The starting design was a 94-residue minibinder that laid its first and third helices against a mostly helical face of an archaeal HEPN domain-containing protein.

Target: MAEQSQKNIEMAESFLKRAGHKLDEAKEHLKSSHYPESISASQECIELSIKAIFMLLQKEYPKKHEFKEEAFEAVLKKIPEKLKYLDFHKLYLYSKFWLSFYIVAKYGLEKIGVGPEKLFEKEEAELALKHADKCYYGASQLRNYMKHPW

Starting binder: SEEEVELFRKFIRALRAFIEIFDGFDEDEEDEPDEEALERAVEDLKEAVDEFKENGLRDIARYLLRSLKENAEAYGPRDKRIKRILERVEELDR

In silico complex, binder last:
Amino acid sequence: MAEQSQKNIEMAESFLKRAGHKLDEAKEHLKSSHYPESISASQECIELSIKAIFMLLQKEYPKKHEFKEEAFEAVLKKIPEKLKYLDFHKLYLYSKFWLSFYIVAKYGLEKIGVGPEKLFEKEEAELALKHADKCYYGASQLRNYMKHPW
Amino acid sequence: SEEEVELFRKFIRALRAFIEIFDGFDEDEEDEPDEEALERAVEDLKEAVDEFKENGLRDIARYLLRSLKENAEAYGPRDKRIKRILERVEELDR
């Protein structure tokens, strides 16, 4: 039990390290006006951040891009009172929203022969990055709290 | 075509407006969504979807509406406002 909990924290650390790299990638892509690439990196950051939250609280992580709402409700019940201001349900909402677009951000609308660079603009990339930053921050604060409660 | 790209852009703008309502949404039930803004977002989505269908792009409209439905369901069955929105989105699939 204690040994498994430490392994889950180490996995969450690994997910958050990767999420941080993806967040940096998204920022660089946005700066370079590569909007679909920024959205794709933002979505990856969001997914990894949510997986880290699962590892920290449920002792398991979902192995698919998508997980059931019931699983996340169990996560919400375990959020420390001090961290409820971070609105973890809203972070989950962001993950579901951007999951819907990861294919289009990578490949565009192949049926009509349109690449993703023609489909997404700066505003969408800025929104995805904003949501990624919130998810990463929330997961990071939870990790810090789980290691050293305050 | 450029016309098809503009239809997609119109849909994306409507979806962005939709999700931004939830950016200001307090999950702890302290805030109510702006009902007028929500109705406007749904009407914008309906217009975009109708234009997709009128231009022979029904499969793309269906795909995008399915994505929207899945997003609405992610907020869970405990929020009757989300259930209302989902019912409105399902009407757009017709």

Helix 1 of the binder made most of the contacts. Its F8, I12, L15 and I19 covered a hydrophobic strip that included target L93, F97, F101 and L119, while binder R9, R16 and D23 formed salt bridges alongside. All structures were computed, and each substitution's effect was inferred from the predicted interface rather than measured. Each mutant was compared with the baseline, the best design up to that point.

## Mutant 1: S67Q

S67Q, in helix 3, was expected to make little difference. Serine had only grazed target S100, whereas the longer glutamine packed against it and formed a hydrogen bond. Exposed hydrogen bonds compete with water, which may explain the lack of benefit. The baseline stayed unchanged.

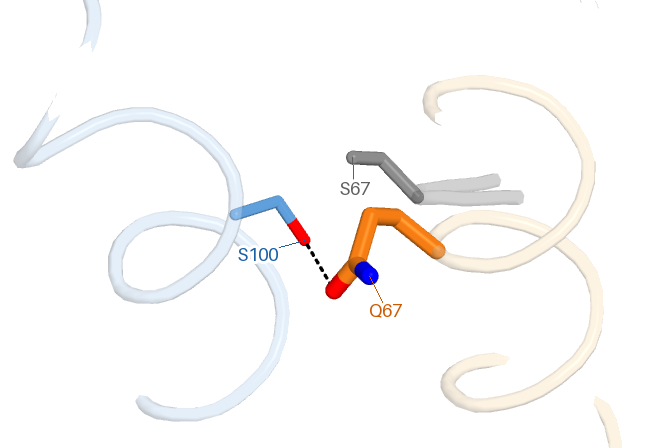
S67Q beside target S100, with the old side chain gray, the new one orange and target residues blue. Dashes in these pictures mark polar contacts in a single prediction; the text follows the consensus of the predictions, so the two can differ.

## Mutant 2: A74V

A74V was expected to help, and it entered the baseline. This helix 3 alanine had scarcely reached target E69, H89, Y92 and K96. Valine settled against target H89 and Y92, with a backbone hydrogen bond to H89, so its branched side chain probably filled spare room.

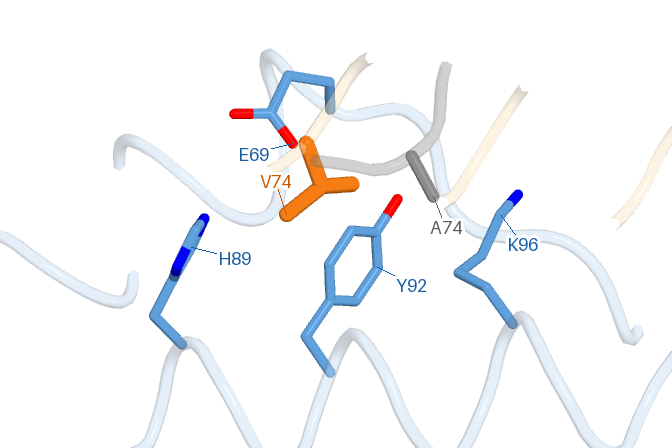
A74V among target E69, H89, Y92 and K96.

## Mutant 3: D59S and Y75I

Together, D59S and Y75I in helix 3 were expected to hurt. Binder D59 had no stable contact in this baseline, and serine merely brushed target K111. Isoleucine kept the tyrosine's contact with target L93, but both it and binder V74 lost their packing against target H89. That loss may have mattered, though neither substitution was tested alone.

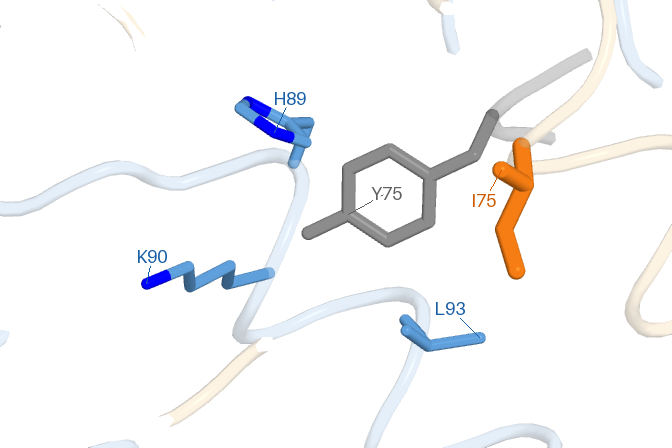
Y75I near target H89, K90 and L93.

## Mutant 4: D59R

D59R was expected to hurt. It replaced a negative side chain with a positive one close to target K111, suggesting repulsion. Even without a lasting salt bridge, aspartate may have suited that neighborhood.

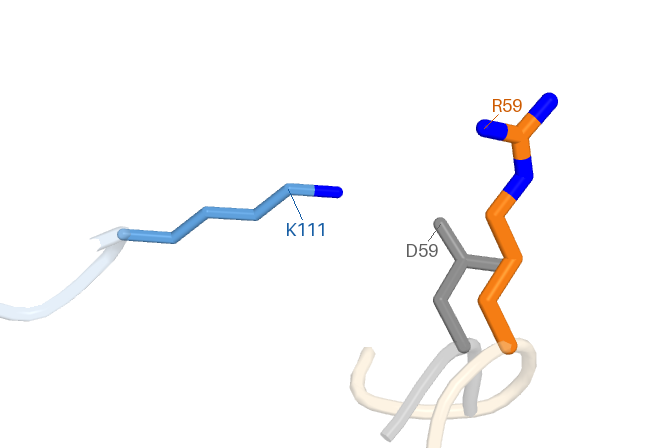
D59R beside target K111.

## Mutant 5: D59L

D59L was expected to hurt badly. The binder could not be placed reliably, leaving no contacts to interpret. Every mutant lacking D59 had fared worse, hinting that its negative charge was useful.

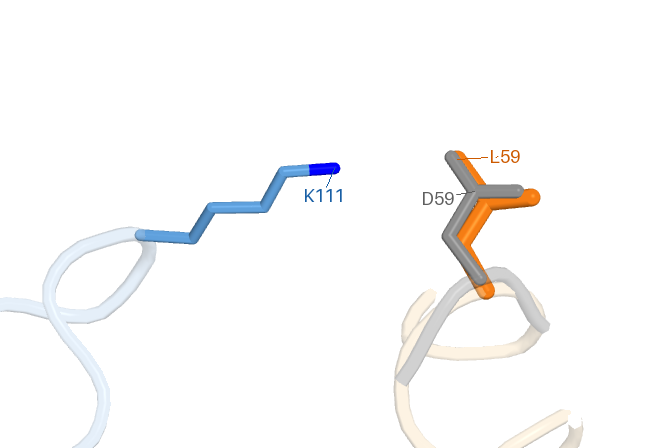
D59L with target K111.

## Mutant 6: R16H

In helix 1, R16H was expected to hurt. Arginine had lain against target E123 and L127 and formed a salt bridge with E124. The shorter, mostly neutral histidine probably could not do both jobs, but its modelled placement was too uncertain to tell.

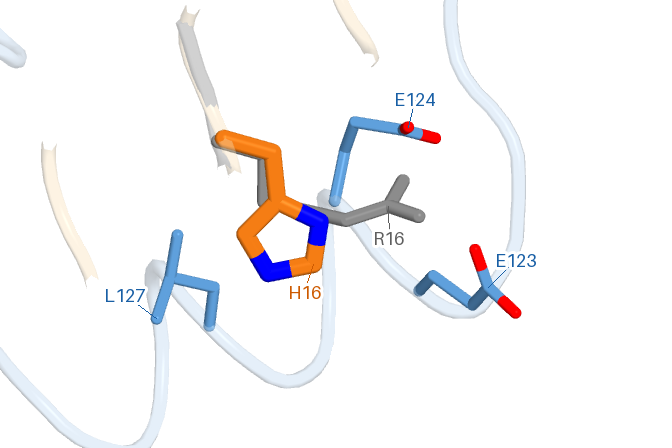
R16H near target E123, E124 and L127.

## Mutant 7: D26F

The loop substitution D26F was expected to be neutral and was not kept. Aspartate had made no consistent contact, and phenylalanine only skimmed target D87 and K90. These charged residues presumably offered an aromatic ring little shelter.

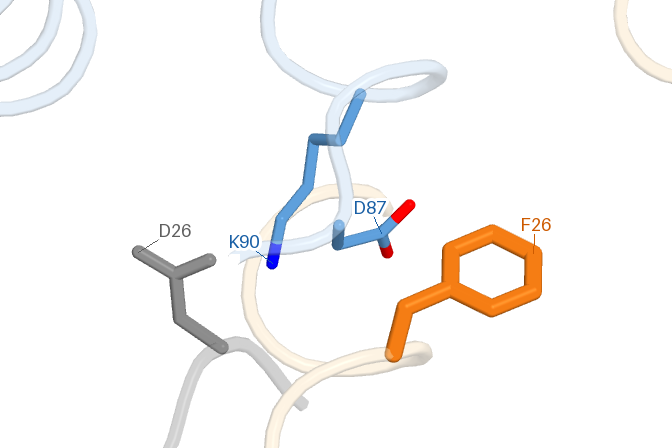
D26F near target D87 and K90, with the old binder superimposed on the new pose.

## Mutant 8: E51T and Y63K

Pairing E51T with Y63K was expected to hurt. Position 51, in helix 2, had no stable target contact either way. In helix 3, tyrosine had rested on target S100, a contact that lysine lost. This offered a plausible cause, although the two effects were not separated.

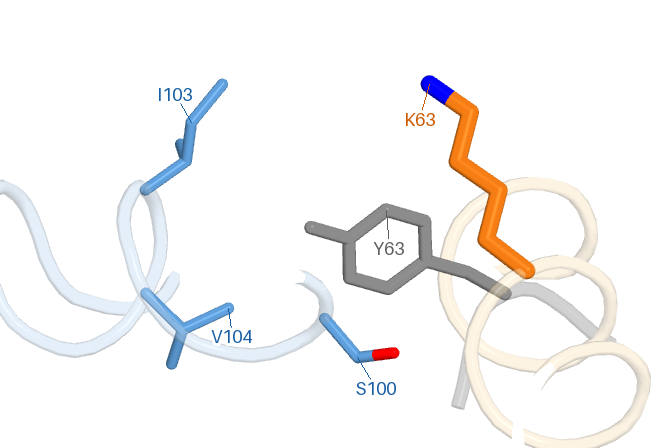
Y63K with target S100, I103 and V104.

## Mutant 9: N71G

N71G was expected to help greatly, and it joined A74V in the baseline. The helix 3 asparagine had pressed on target L93, whereas glycine made only glancing contact with Y92, L93 and K96 of the target. Meanwhile, binder I19 gained packing against target Y94 and H131, and binder F22 against target K90. Glycine usually destabilizes helices, but removing this side chain may have let helix 1 seat more closely.

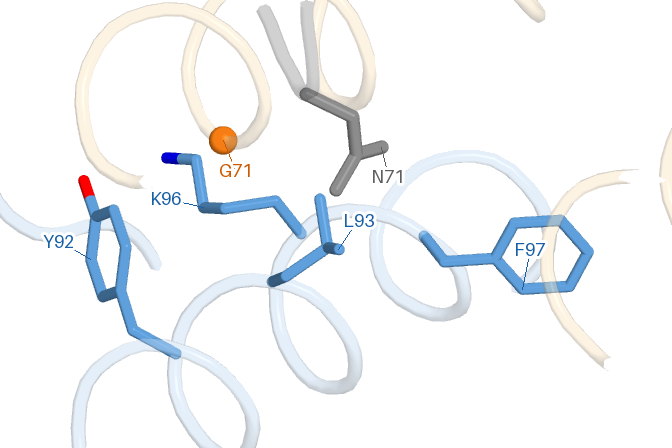
N71G among target Y92, L93, K96 and F97.

## Mutant 10: D26L

D26L was expected to hurt. In the new baseline, this loop aspartate touched target K90 and formed a salt bridge with K134. Leucine kept only the first contact, and binder I19 lost target L93, Y94 and H131. The charge had seemed dispensable in D26F, but that mutant preceded the salt bridge: a position's value can change with its background.

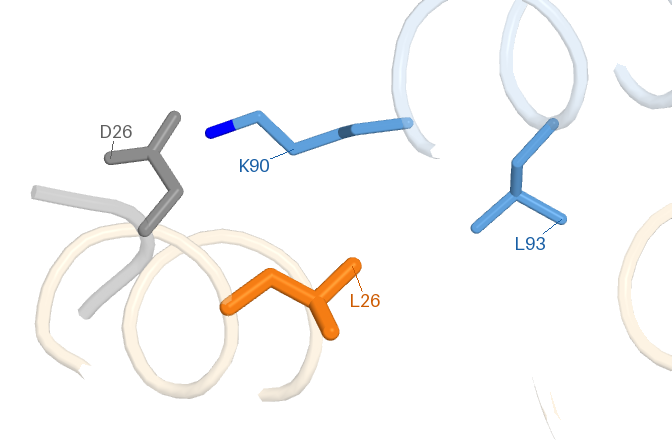
D26L near target K90 and L93, with the old binder superimposed on the new pose.

## Mutant 11: E20R and Y75A

The combination of E20R and Y75A was expected to hurt. In helix 1, arginine preserved the glutamate's contact with target L127. In helix 3, tyrosine had spanned target H89, K90 and L93, while alanine reached only H89. Losing the ring was a plausible cost, but the charge reversal could also have contributed.

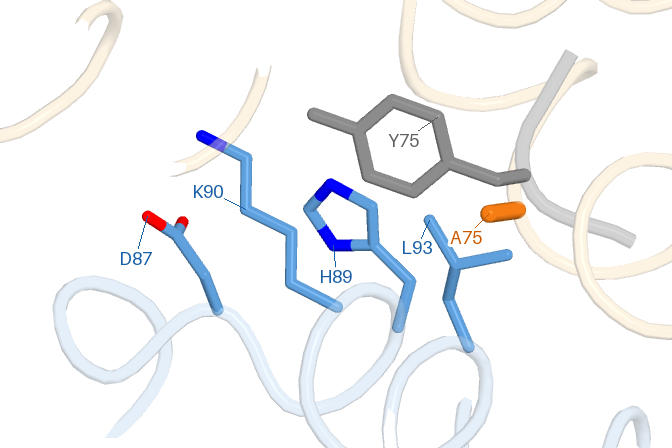
Y75A with target D87, H89, K90 and L93.

## Mutant 12: E20W

E20W was expected to hurt. Glutamate had leaned on target L127, yet tryptophan found no lasting contact, and binder F22 lost its packing against target K90. This spot may accommodate a flexible chain such as glutamate more readily than a bulky ring.

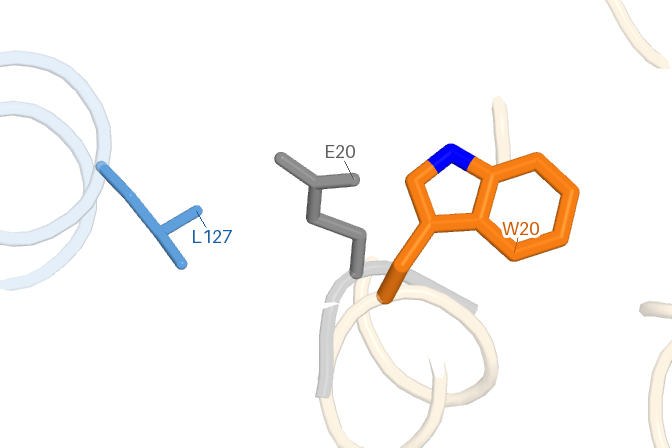
E20W beside target L127.

## Mutant 13: L15Q

From L15Q, little change was expected, so leucine stayed. Both side chains reached from helix 1 to target F97 and F101. Glutamine's similar size apparently preserved the packing despite its polar tip.

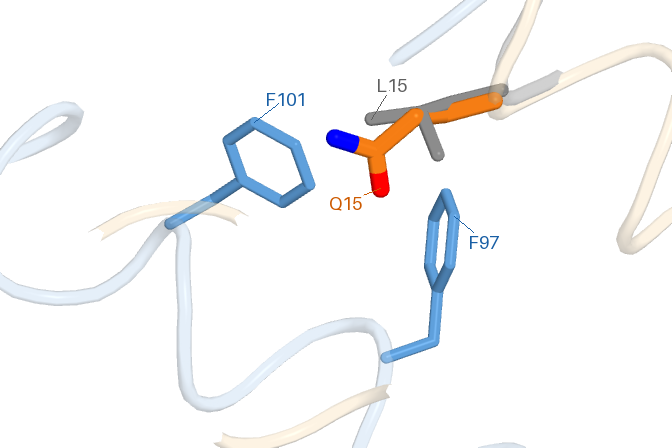
L15Q with target F97 and F101.

## Mutant 14: F8A and R78H

F8A and R78H together were expected to help, and both were carried forward. In helix 1, phenylalanine had covered target L109, L119 and F120, while alanine hardly reached the first two. However, binder I12 took up packing against target L119 and F120, and binder R13 gained a salt bridge to target E121. In helix 3, histidine retained the arginine's contact with target H89 and added a hydrogen bond. The benefit could have come from either site or both.

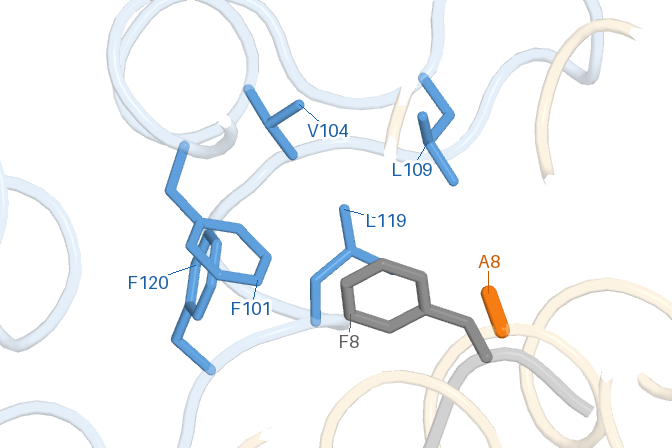
F8A among target F101, V104, L109, L119 and F120.

## Mutant 15: R58E

Reversing a helix 3 charge with R58E was expected to hurt. Neither side chain engaged the target consistently, so the contacts did not explain the result.

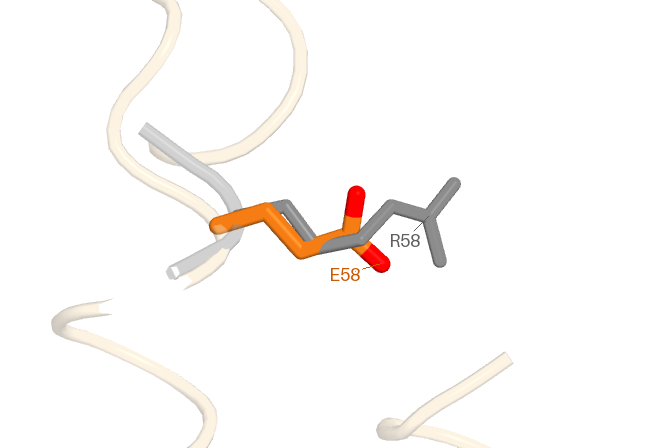
R58E, with no target residue near enough to draw.

## Mutant 16: I19M and Y75F

Combined, I19M and Y75F were expected to hurt severely. In helix 1, methionine kept the isoleucine's contacts with target L93, Y94, F97 and H131 and also reached L127. In helix 3, phenylalanine, which lacks the tyrosine's hydroxyl, held on to target H89 and K90 but lost L93. Binder I12, R16 and F22 also lost their packing against target L119, L127 and K90, respectively. These conservative substitutions may therefore have shifted how the binder sat, though neither could be blamed alone.

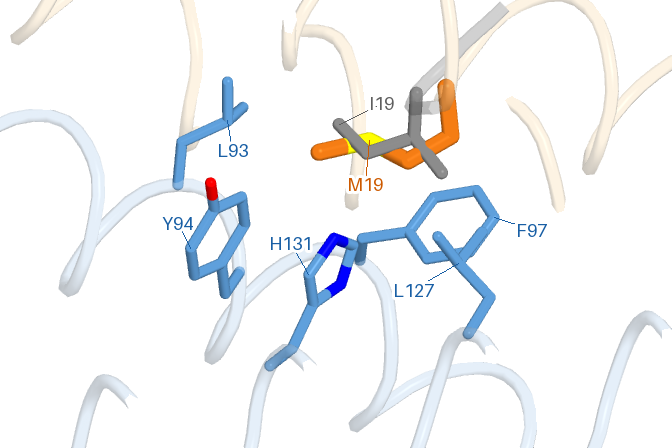
I19M among target L93, Y94, F97, L127 and H131.

## The resulting design

The best design carried F8A, N71G, A74V and R78H, which together were expected to help greatly relative to the start. Its interface was predicted with confidence.

Final binder: SEEEVELARKFIRALRAFIEIFDGFDEDEEDEPDEEALERAVEDLKEAVDEFKENGLRDIARYLLRSLKEGAEVYGPHDKRIKRILERVEELDR

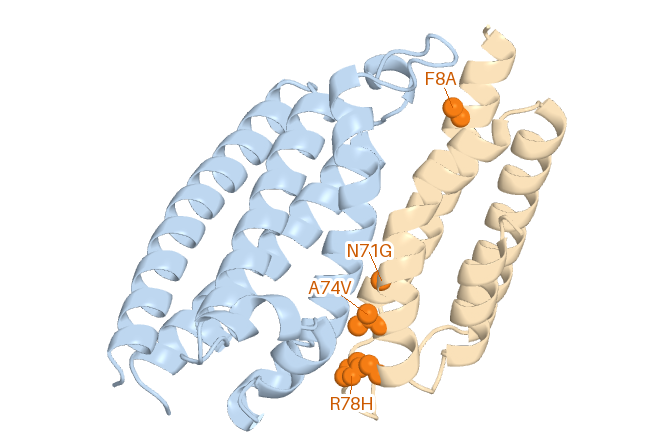
The final complex, with the target pale blue, the binder pale orange and the changed side chains as orange spheres.

Along helix 1, the predictions favored medium-sized side chains over the target's hydrophobic strip: binder I12 against target L119 and F120, leucine or glutamine at 15 against target F97 and F101, and binder I19 against target L93, Y94 and F97. Charged residues flanked this strip. Binder R9, R13 and R16 paired with target E121 or E124, binder D23 with target K130 and K134, and, from helix 3, binder D59 with target K111.

Where helix 3 met target H89, Y92 and L93, the predictions favored glycine at binder position 71, valine at 74, tyrosine at 75 and, in combination with alanine at 8, histidine at 78. They argued against giving up the binder's charges at 16 and 59, placing a bulky ring at 20 or putting leucine at 26. Replacing binder Y75 was also disfavored, although it was only ever tried alongside another substitution.